The target is a bacterial 2'-5' RNA ligase.

Target sequence: MFSDFLDLDATYPAELRDFREWHKGTPYFGFWAVEVSNPACLNKIEMYQEHLSDELHGGYARQPHITLAPAGLLADNHLPRDSVARQVEQLKKRSFRAFPLQLSGCNSFAVCPYLQIRDPLGNLDHIRECLGSIAEADNASGYTPHVTLGFYNQAYNPADIVEKIAEIRSYDISFMATEIVFAQYETRDVQGPYQVLHRIRLSSPDA

Starting binder, a nanobody numbered sequentially along its chain: QVQLVESGGGLVQPGRSLRLSCAASGYINGFSLMAWYRQAPGKQRELVASILLPIHRDYADSVKGRFTISRDNGKNTVYLQMNSLKPEDTAVYYCNVFLVEYWGQGTQVTVSS

Structure prediction before any mutation:
Amino acid sequence: MFSDFLDLDATYPAELRDFREWHKGTPYFGFWAVEVSNPACLNKIEMYQEHLSDELHGGYARQPHITLAPAGLLADNHLPRDSVARQVEQLKKRSFRAFPLQLSGCNSFAVCPYLQIRDPLGNLDHIRECLGSIAEADNASGYTPHVTLGFYNQAYNPADIVEKIAEIRSYDISFMATEIVFAQYETRDVQGPYQVLHRIRLSSPDA
Amino acid sequence: QVQLVESGGGLVQPGRSLRLSCAASGYINGFSLMAWYRQAPGKQRELVASILLPIHRDYADSVKGRFTISRDNGKNTVYLQMNSLKPEDTAVYYCNVFLVEYWGQGTQVTVSS
Repeated sequence: MFSDFLDLDATYPAELRDFREWHKGTPYFGFWAVEVSNPACLNKIEMYQEHLSDELHGGYARQPHITLAPAGLLADNHLPRDSVARQVEQLKKRSFRAFPLQLSGCNSFAVCPYLQIRDPLGNLDHIRECLGSIAEADNASGYTPHVTLGFYNQAYNPADIVEKIAEIRSYDISFMATEIVFAQYETRDVQGPYQVLHRIRLSSPDA
Repeated sequence: QVQLVESGGGLVQPGRSLRLSCAASGYINGFSLMAWYRQAPGKQRELVASILLPIHRDYADSVKGRFTISRDNGKNTVYLQMNSLKPEDTAVYYCNVFLVEYWGQGTQVTVSS
């Protein structure tokens, strides 16, 4: 459904600059994710990226993924790498099993279009609760699992974007989440690729 | 356009408190960094506080321990609780969403006897 997106007056053009006021010289930002590597999913993502390429900034290099949680600037005075290592060990002890996900239809936030992720068993939310550690009870309500397609290059009428999305027939692709990753990206390149720092393999359902 | 509507400013005496609100219209990713900035006359706009769910909060050194940023569950509303206000906190306060170029009119906070 596009009802929230259609309430916008216009999409927001993304500013692709070095946000020094945000990162204050810290070169990497860390986050937790599930990578998307299933070939049918990759083909669908690329198809929508090509279809919307006139409306998106070129040079979007971040690999397909589903963000579980942002973590923070990787520095001793923000999120130390030793703290990340301890969080990885805590998460490994939970022994999450591999679980199914569905790559579903295209929708849009104000800044970016995305492909929706359906999580029929609720595993993404469960993992996010664990990642929040015993967060102060306001575990990120409003979580919308998604795969970002890119960032809008101009202000567009949302109805025109919806019409363009509708030119492609929607279909779902089932796939398995088999790893959780902790990854980083360079703070000076908001469209840049991520690098995986830690991999947590999920238990096989057959084991 | 994003309609970032700041409210809650006013004239207060030193040592008092104010609570600023920012309502963002539109469909914004829950992982968007939301922030409060301020700008005093003749000075550059500075980052005061930022929040990135679920629990990441950051503050300028000049406000640590006095200001608290929070975000409403399930809403695109962010708050700035400002305690123990000082005259140097006098500024126009703006909220913003990371990557978005738009700035609203802001809300004036004046701390004076």

Every structure and outcome here is computed, and none is measured.

## Step 1: E101S

Glu101, in the binder's CDR3 loop, rests against the target's Glu15. Does E101S raise, lower or preserve binding?

Prediction: It raises it, and this variant becomes the parent sequence. Ser101 makes two hydrogen bonds to the target's Pro13 backbone, and the binder's Gln1 gains one to Asp9. Removing a negative charge beside Glu15 probably helps too.

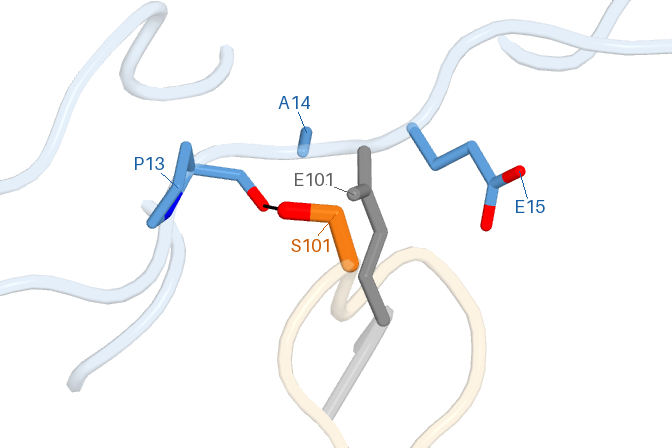
E101S beside target Pro13, Ala14 and Glu15, with the old side chain gray, the new one orange and target residues blue. Dashes in these pictures mark polar contacts in a single prediction; the text counts only contacts that most of the models share.

## Step 2: Y27L + F98W + S101D

In CDR1, Tyr27 contacts the target's Asp4, Phe5, Ser108, Phe109, Ala110 and Tyr114. In CDR3, Phe98 lies against Phe19, Trp22 and Val190, while Ser101 bonds to Pro13. Does Y27L + F98W + S101D strengthen the binder's hold?

Prediction: No, binding gets weaker. Trp98 keeps the same partners, but Leu27 loses Ser108 and Tyr114. Asp101 gives up the Pro13 bonds and puts a negative charge back beside Glu15, a plausible contributor.

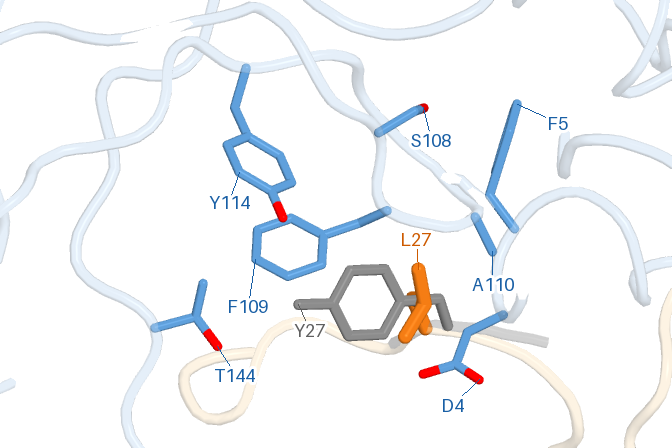
Y27L with target Asp4, Phe5, Phe109, Ala110 and Tyr114.

## Step 3: N29I + L99W

CDR1's Asn29 touches the target's Phe109 and hydrogen-bonds to His146. CDR3's Leu99 nestles among Phe19, Phe151 and Val190, bonding backbone to backbone with Glu15. How does N29I + L99W rate as a modification?

Prediction: Very harmful, most likely. No reliable complex emerges. Isoleucine cannot make asparagine's side-chain hydrogen bond, and tryptophan may overfill the leucine's pocket; either could be responsible.

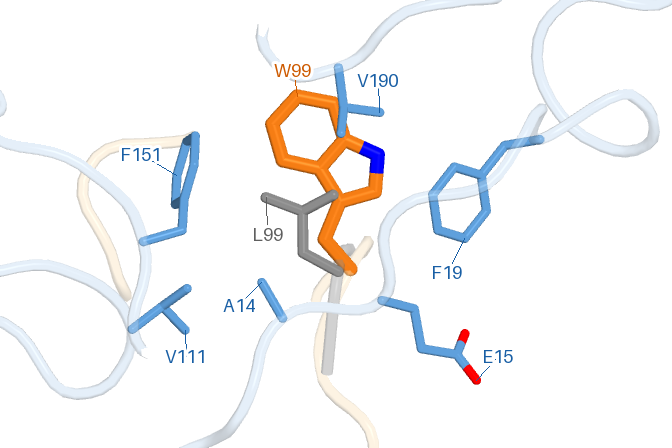
L99W among target Phe19, Phe151 and Val190.

## Step 4: L52I + L53Y

In CDR2, Leu52 sits against the target's Phe29 and Pro70, while Leu53 only grazes Pro70, Asp138 and Asn139. What is the expected binding outcome of L52I + L53Y?

Prediction: Probably unchanged binding, and the parent sequence stays. Ile52 keeps Phe29 but loses Pro70. Tyr53 remains peripheral, which may be why its ring is tolerated.

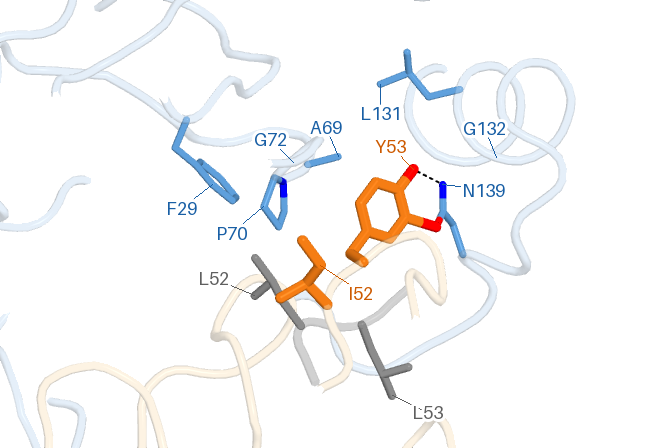
L52I and L53Y near target Phe29, Pro70 and Asn139.

## Step 5: G26T + F31Y

In CDR1, Gly26 brushes the target's Leu8, and Phe31 is surrounded by Thr67 through Pro70, Arg128 and Tyr143. Does G26T + F31Y raise, lower or preserve binding?

Prediction: It lowers it sharply, leaving no dependable binding mode. Tyrosine's hydroxyl may not fit this enclosed site, or the loop may need glycine's flexibility.

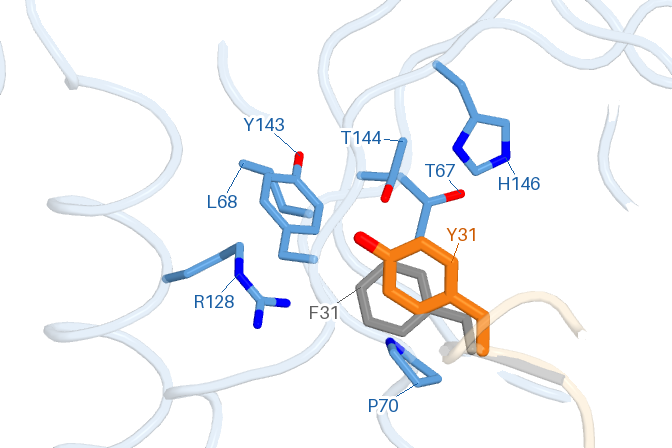
F31Y with target Thr67, Pro70, Arg128 and Tyr143.

## Step 6: Y27F + L99Y

The binder's Tyr27 hydrogen-bonds to the target's Tyr114, and Leu99 fills the pocket lined by Phe19, Phe151 and Val190. Does Y27F + L99Y strengthen the binder's hold?

Prediction: No, binding weakens. Without the hydroxyl, Phe27 loses Tyr114 and shifts toward Leu8 and Tyr12, though it keeps a backbone bond to Ala110. Tyr99 retains leucine's contacts, but neighboring Phe98 loses Val190. Either shift could explain the cost.

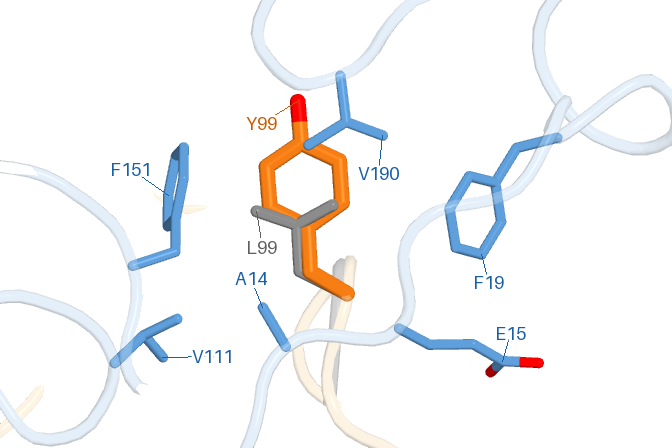
L99Y with target Glu15, Phe19, Phe151 and Val190.

## Step 7: Y27F + I55L + F98H

Tyr27 spans the target patch around Phe5 and Phe109, CDR2's Ile55 skims Pro70 and Ala71, and Phe98 meets Phe19, Trp22 and Val190. How does Y27F + I55L + F98H rate?

Prediction: Harmful, most likely. Leu55 finds Ala135 and Ala137, but His98 misses Val190, and Phe27 touches only Tyr12. The binder's Tyr37 also loses its hydrogen bond to Glu21. Replacing Tyr27 is again a suspect, though never tested alone.

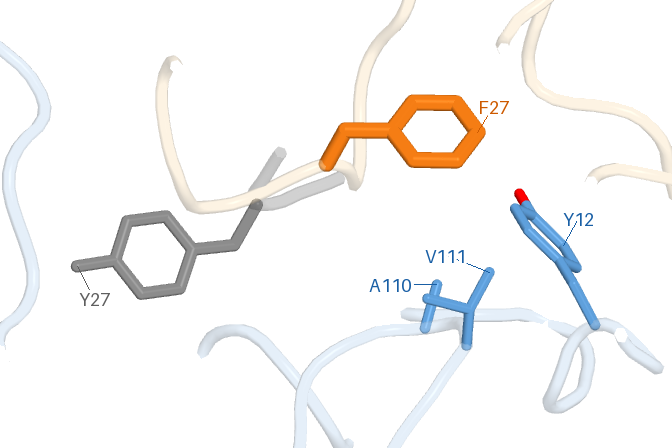
Y27F near target Tyr12, Ala110 and Val111, with the old binder overlaid on the new pose.

## Step 8: R57V + L99A + S101R

CDR2's Arg57 forms a salt bridge with the target's Asp138, Leu99 occupies its hydrophobic pocket, and Ser101 bonds to Pro13. What is the expected outcome of R57V + L99A + S101R?

Prediction: Probably greatly diminished binding, with no convincing complex. Valine cannot form the salt bridge, alanine would leave the pocket largely empty, and arginine is far longer than serine. Their effects cannot be separated.

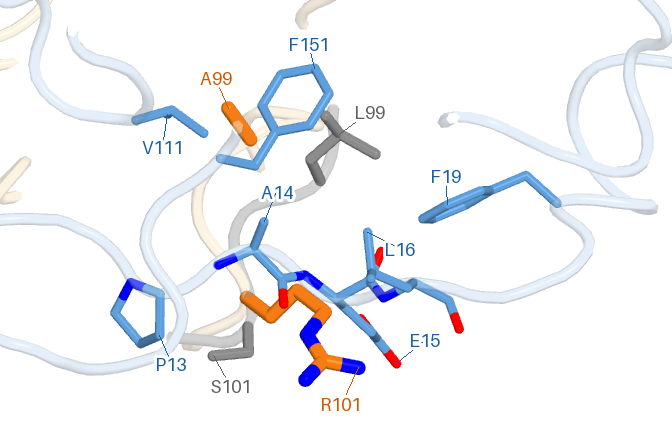
L99A and S101R overlaid on the parent's pose near target Pro13, Glu15, Phe19 and Phe151.

## Step 9: F98V + S101W

The binder's Phe98 leans on the target's Phe19, Trp22 and Val190, and Ser101 holds Pro13. Does F98V + S101W raise, lower or preserve binding?

Prediction: It lowers it. Val98 reaches only Phe19. Trp101 spreads across Glu15, Arg17, Phe19 and Glu21 but forfeits the Pro13 bonds. That mostly charged surface seems poor compensation for the lost contacts.

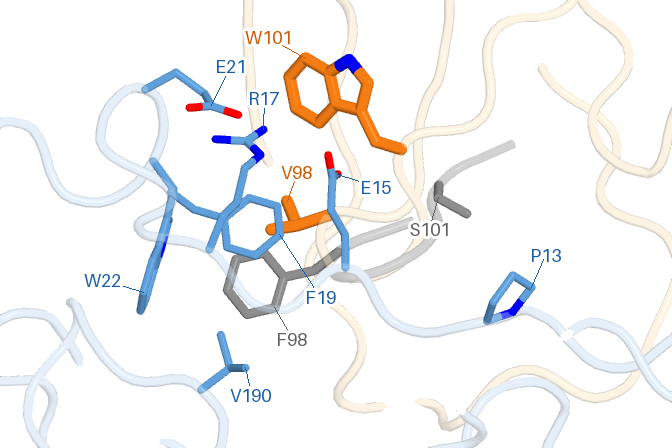
F98V and S101W with target Pro13, Glu15, Arg17, Phe19 and Trp22.

## Step 10: P54T

CDR2's Pro54 makes only glancing contact with the target's Asn139. Does P54T strengthen the binder's hold?

Prediction: No, binding gets much weaker. Thr54 finds no lasting partner, and the distant Gln1–Asp9 and Phe98–Val190 contacts between binder and target disappear. Local contacts don't explain so large a drop; the loop's shape may have changed.

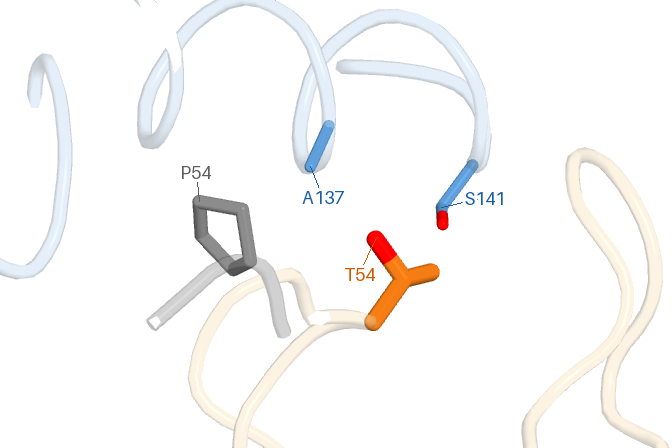
P54T near target Ala137 and Ser141, with the old binder overlaid on the new pose.

## Step 11: G30S + F31L

CDR1's Gly30 has no consistent partner, while Phe31 fills the target site between Thr67, Pro70, Arg128 and Tyr143. How does G30S + F31L rate?

Prediction: Beneficial, most likely, and both substitutions join the parent sequence. Ser30 adds a hydrogen bond to the target's Gly142 backbone. Leu31 touches fewer residues but keeps Thr67, Pro70 and Tyr143. The new bond, an easier fit or both may account for the gain.

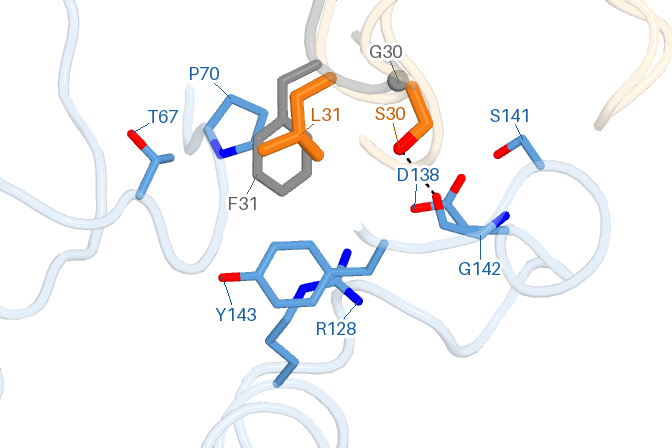
G30S and F31L with target Thr67, Pro70, Gly142 and Tyr143.

## Step 12: F98L

The binder's Phe98 still contacts the target's Phe19, Trp22 and Val190. What is the expected outcome of F98L?

Prediction: Probably diminished binding. Leu98 keeps Phe19 and Trp22 but loses Val190, while the binder's Pro54 shifts from Ser133 to Ala137 and Asp138. A flat ring may suit the two aromatic partners better than a branched chain does.

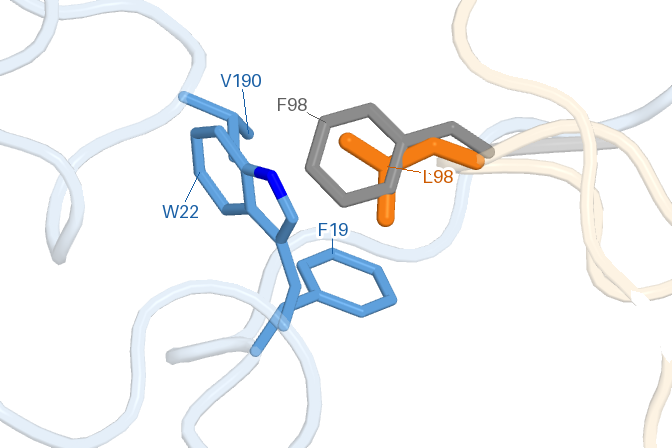
F98L beside target Phe19, Trp22 and Val190.

## Step 13: P54G + F98H + V100S

Pro54 now rests on the target's Ser133, Phe98 on Phe19, Trp22 and Val190, and CDR3's Val100 on Tyr12. Does P54G + F98H + V100S raise, lower or preserve binding?

Prediction: It raises it, and all three enter the parent sequence. Gly54 makes a backbone hydrogen bond to Asp138, perhaps allowed by its flexibility. His98 keeps a ring against Phe19 and Trp22, without Val190. Ser100 stays on Tyr12, joined by the binder's Tyr102, while Tyr27 trades Ser108 and Phe109 for Leu8. F98H also featured in the setback of step 7, and no single substitution can take the credit.

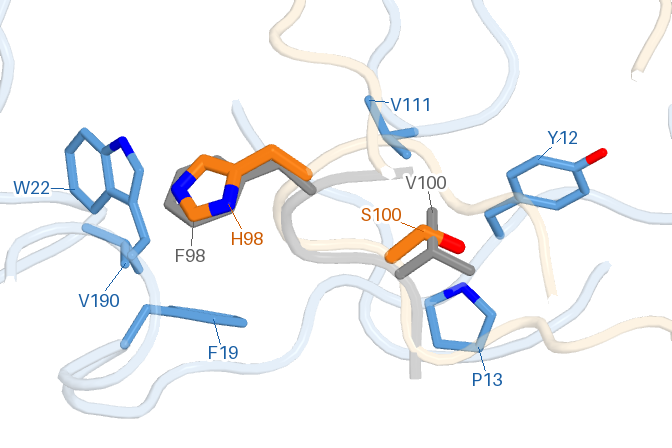
F98H and V100S with target Tyr12, Phe19, Trp22 and Val190.

## Step 14: H56I

CDR2's His56 lightly touches the target's Ala71 and Ser133. Does H56I strengthen the binder's hold?

Prediction: No, binding gets far weaker, and the complex cannot be modelled reliably. Such slight contacts don't explain this, though histidine may support the loop's conformation.

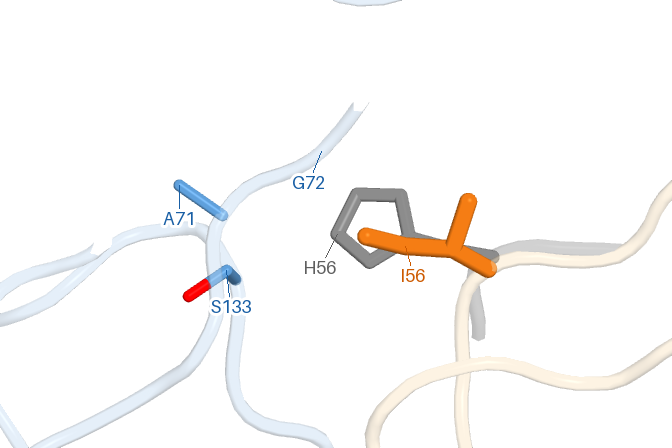
H56I overlaid on the parent's pose beside target Ala71, Gly72 and Ser133.

## Step 15: L52I + S100T

The binder's Leu52 contacts the target's Phe29 and Pro70, and Ser100 contacts Tyr12. How does L52I + S100T rate?

Prediction: Harmful, most likely. Ile52 keeps both partners, Thr100 adds Val111, and Tyr27 swaps Leu8 for Phe5, Ser108 and Phe109. The contacts offer no clear reason for the decline.

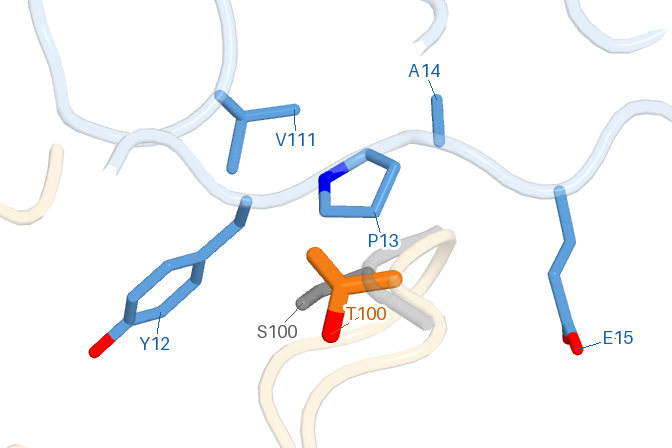
S100T near target Tyr12, Pro13 and Val111.

## Step 16: L31G + G54W

The binder's Leu31 sits among the target's Thr67, Pro70 and Tyr143, and Gly54 bonds to Asp138. What is the expected outcome of L31G + G54W?

Prediction: Probably greatly diminished binding, with no trustworthy docking. Glycine would vacate the leucine's site, while tryptophan could crowd or reshape CDR2.

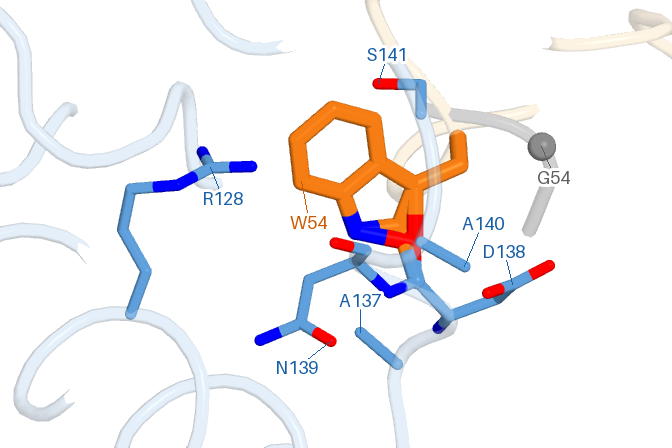
G54W near target Arg128, Ala137, Asp138 and Asn139.

## Step 17: D58T

CDR2's Asp58 forms a salt bridge with the target's Lys24. Does D58T raise, lower or preserve binding?

Prediction: It lowers it drastically, and no credible complex remains. Neutral threonine cannot replace the charge, suggesting that this salt bridge helps position the binder.

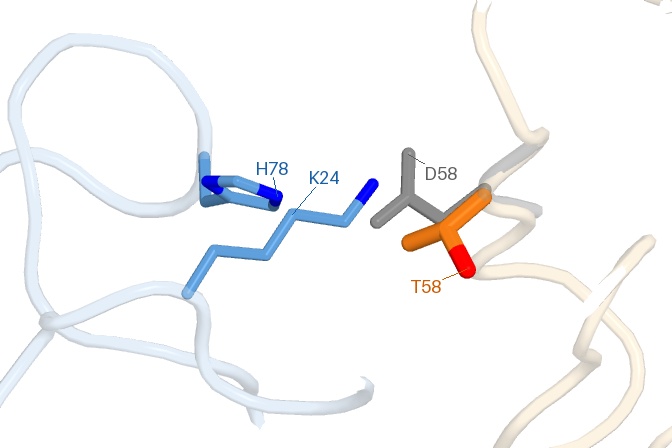
D58T overlaid on the parent's pose near target Lys24 and His78.

## What the target wants

The best design comes from step 13 and carries G30S + F31L + P54G + F98H + V100S + E101S. It is predicted to bind far better than the starting nanobody, with a confidently modelled interface.

Final sequence: QVQLVESGGGLVQPGRSLRLSCAASGYINSLSLMAWYRQAPGKQRELVASILLGIHRDYADSVKGRFTISRDNGKNTVYLQMNSLKPEDTAVYYCNVHLSSYWGQGTQVTVSS

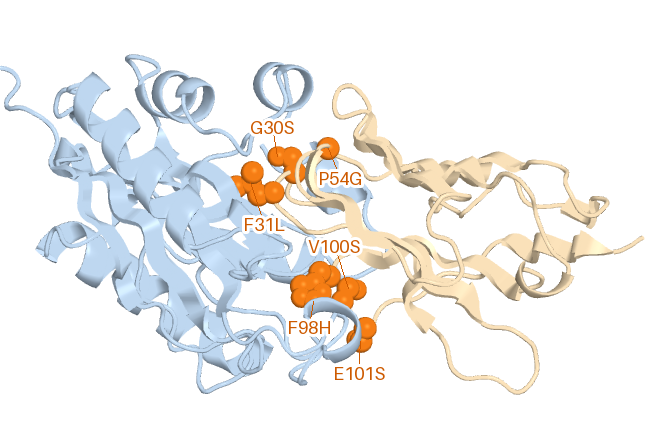
The final complex, with the target pale blue, the binder pale orange and side chains that differ from the start as orange spheres.

The predictions favor moderately sized hydrophobic anchors on the binder: Leu31 against the target's Thr67, Pro70 and Tyr143, Leu52 against Phe29 and Pro70, and Leu99 among Phe19, Phe151 and Val190. They favor a ring at position 98, phenylalanine or histidine, facing Phe19 and Trp22, and keeping Tyr27 beside Asp4 and Ala110.

Around these anchors, small binder residues suit the model: Ser30 and Ser101 bond to the target's backbone, Gly54 bonds to Asp138, and Ser100 lies against Tyr12. Many of these preferences rest on combined substitutions.

The clearest predicted penalties, each from a lone substitution, come from removing the charge of the binder's Asp58 opposite Lys24, or placing threonine at 54, isoleucine at 56 or leucine at 98. Acidic residues at 101, beside the target's Glu15, also look unfavorable, and every variant that introduces tryptophan is predicted to bind worse than its parent.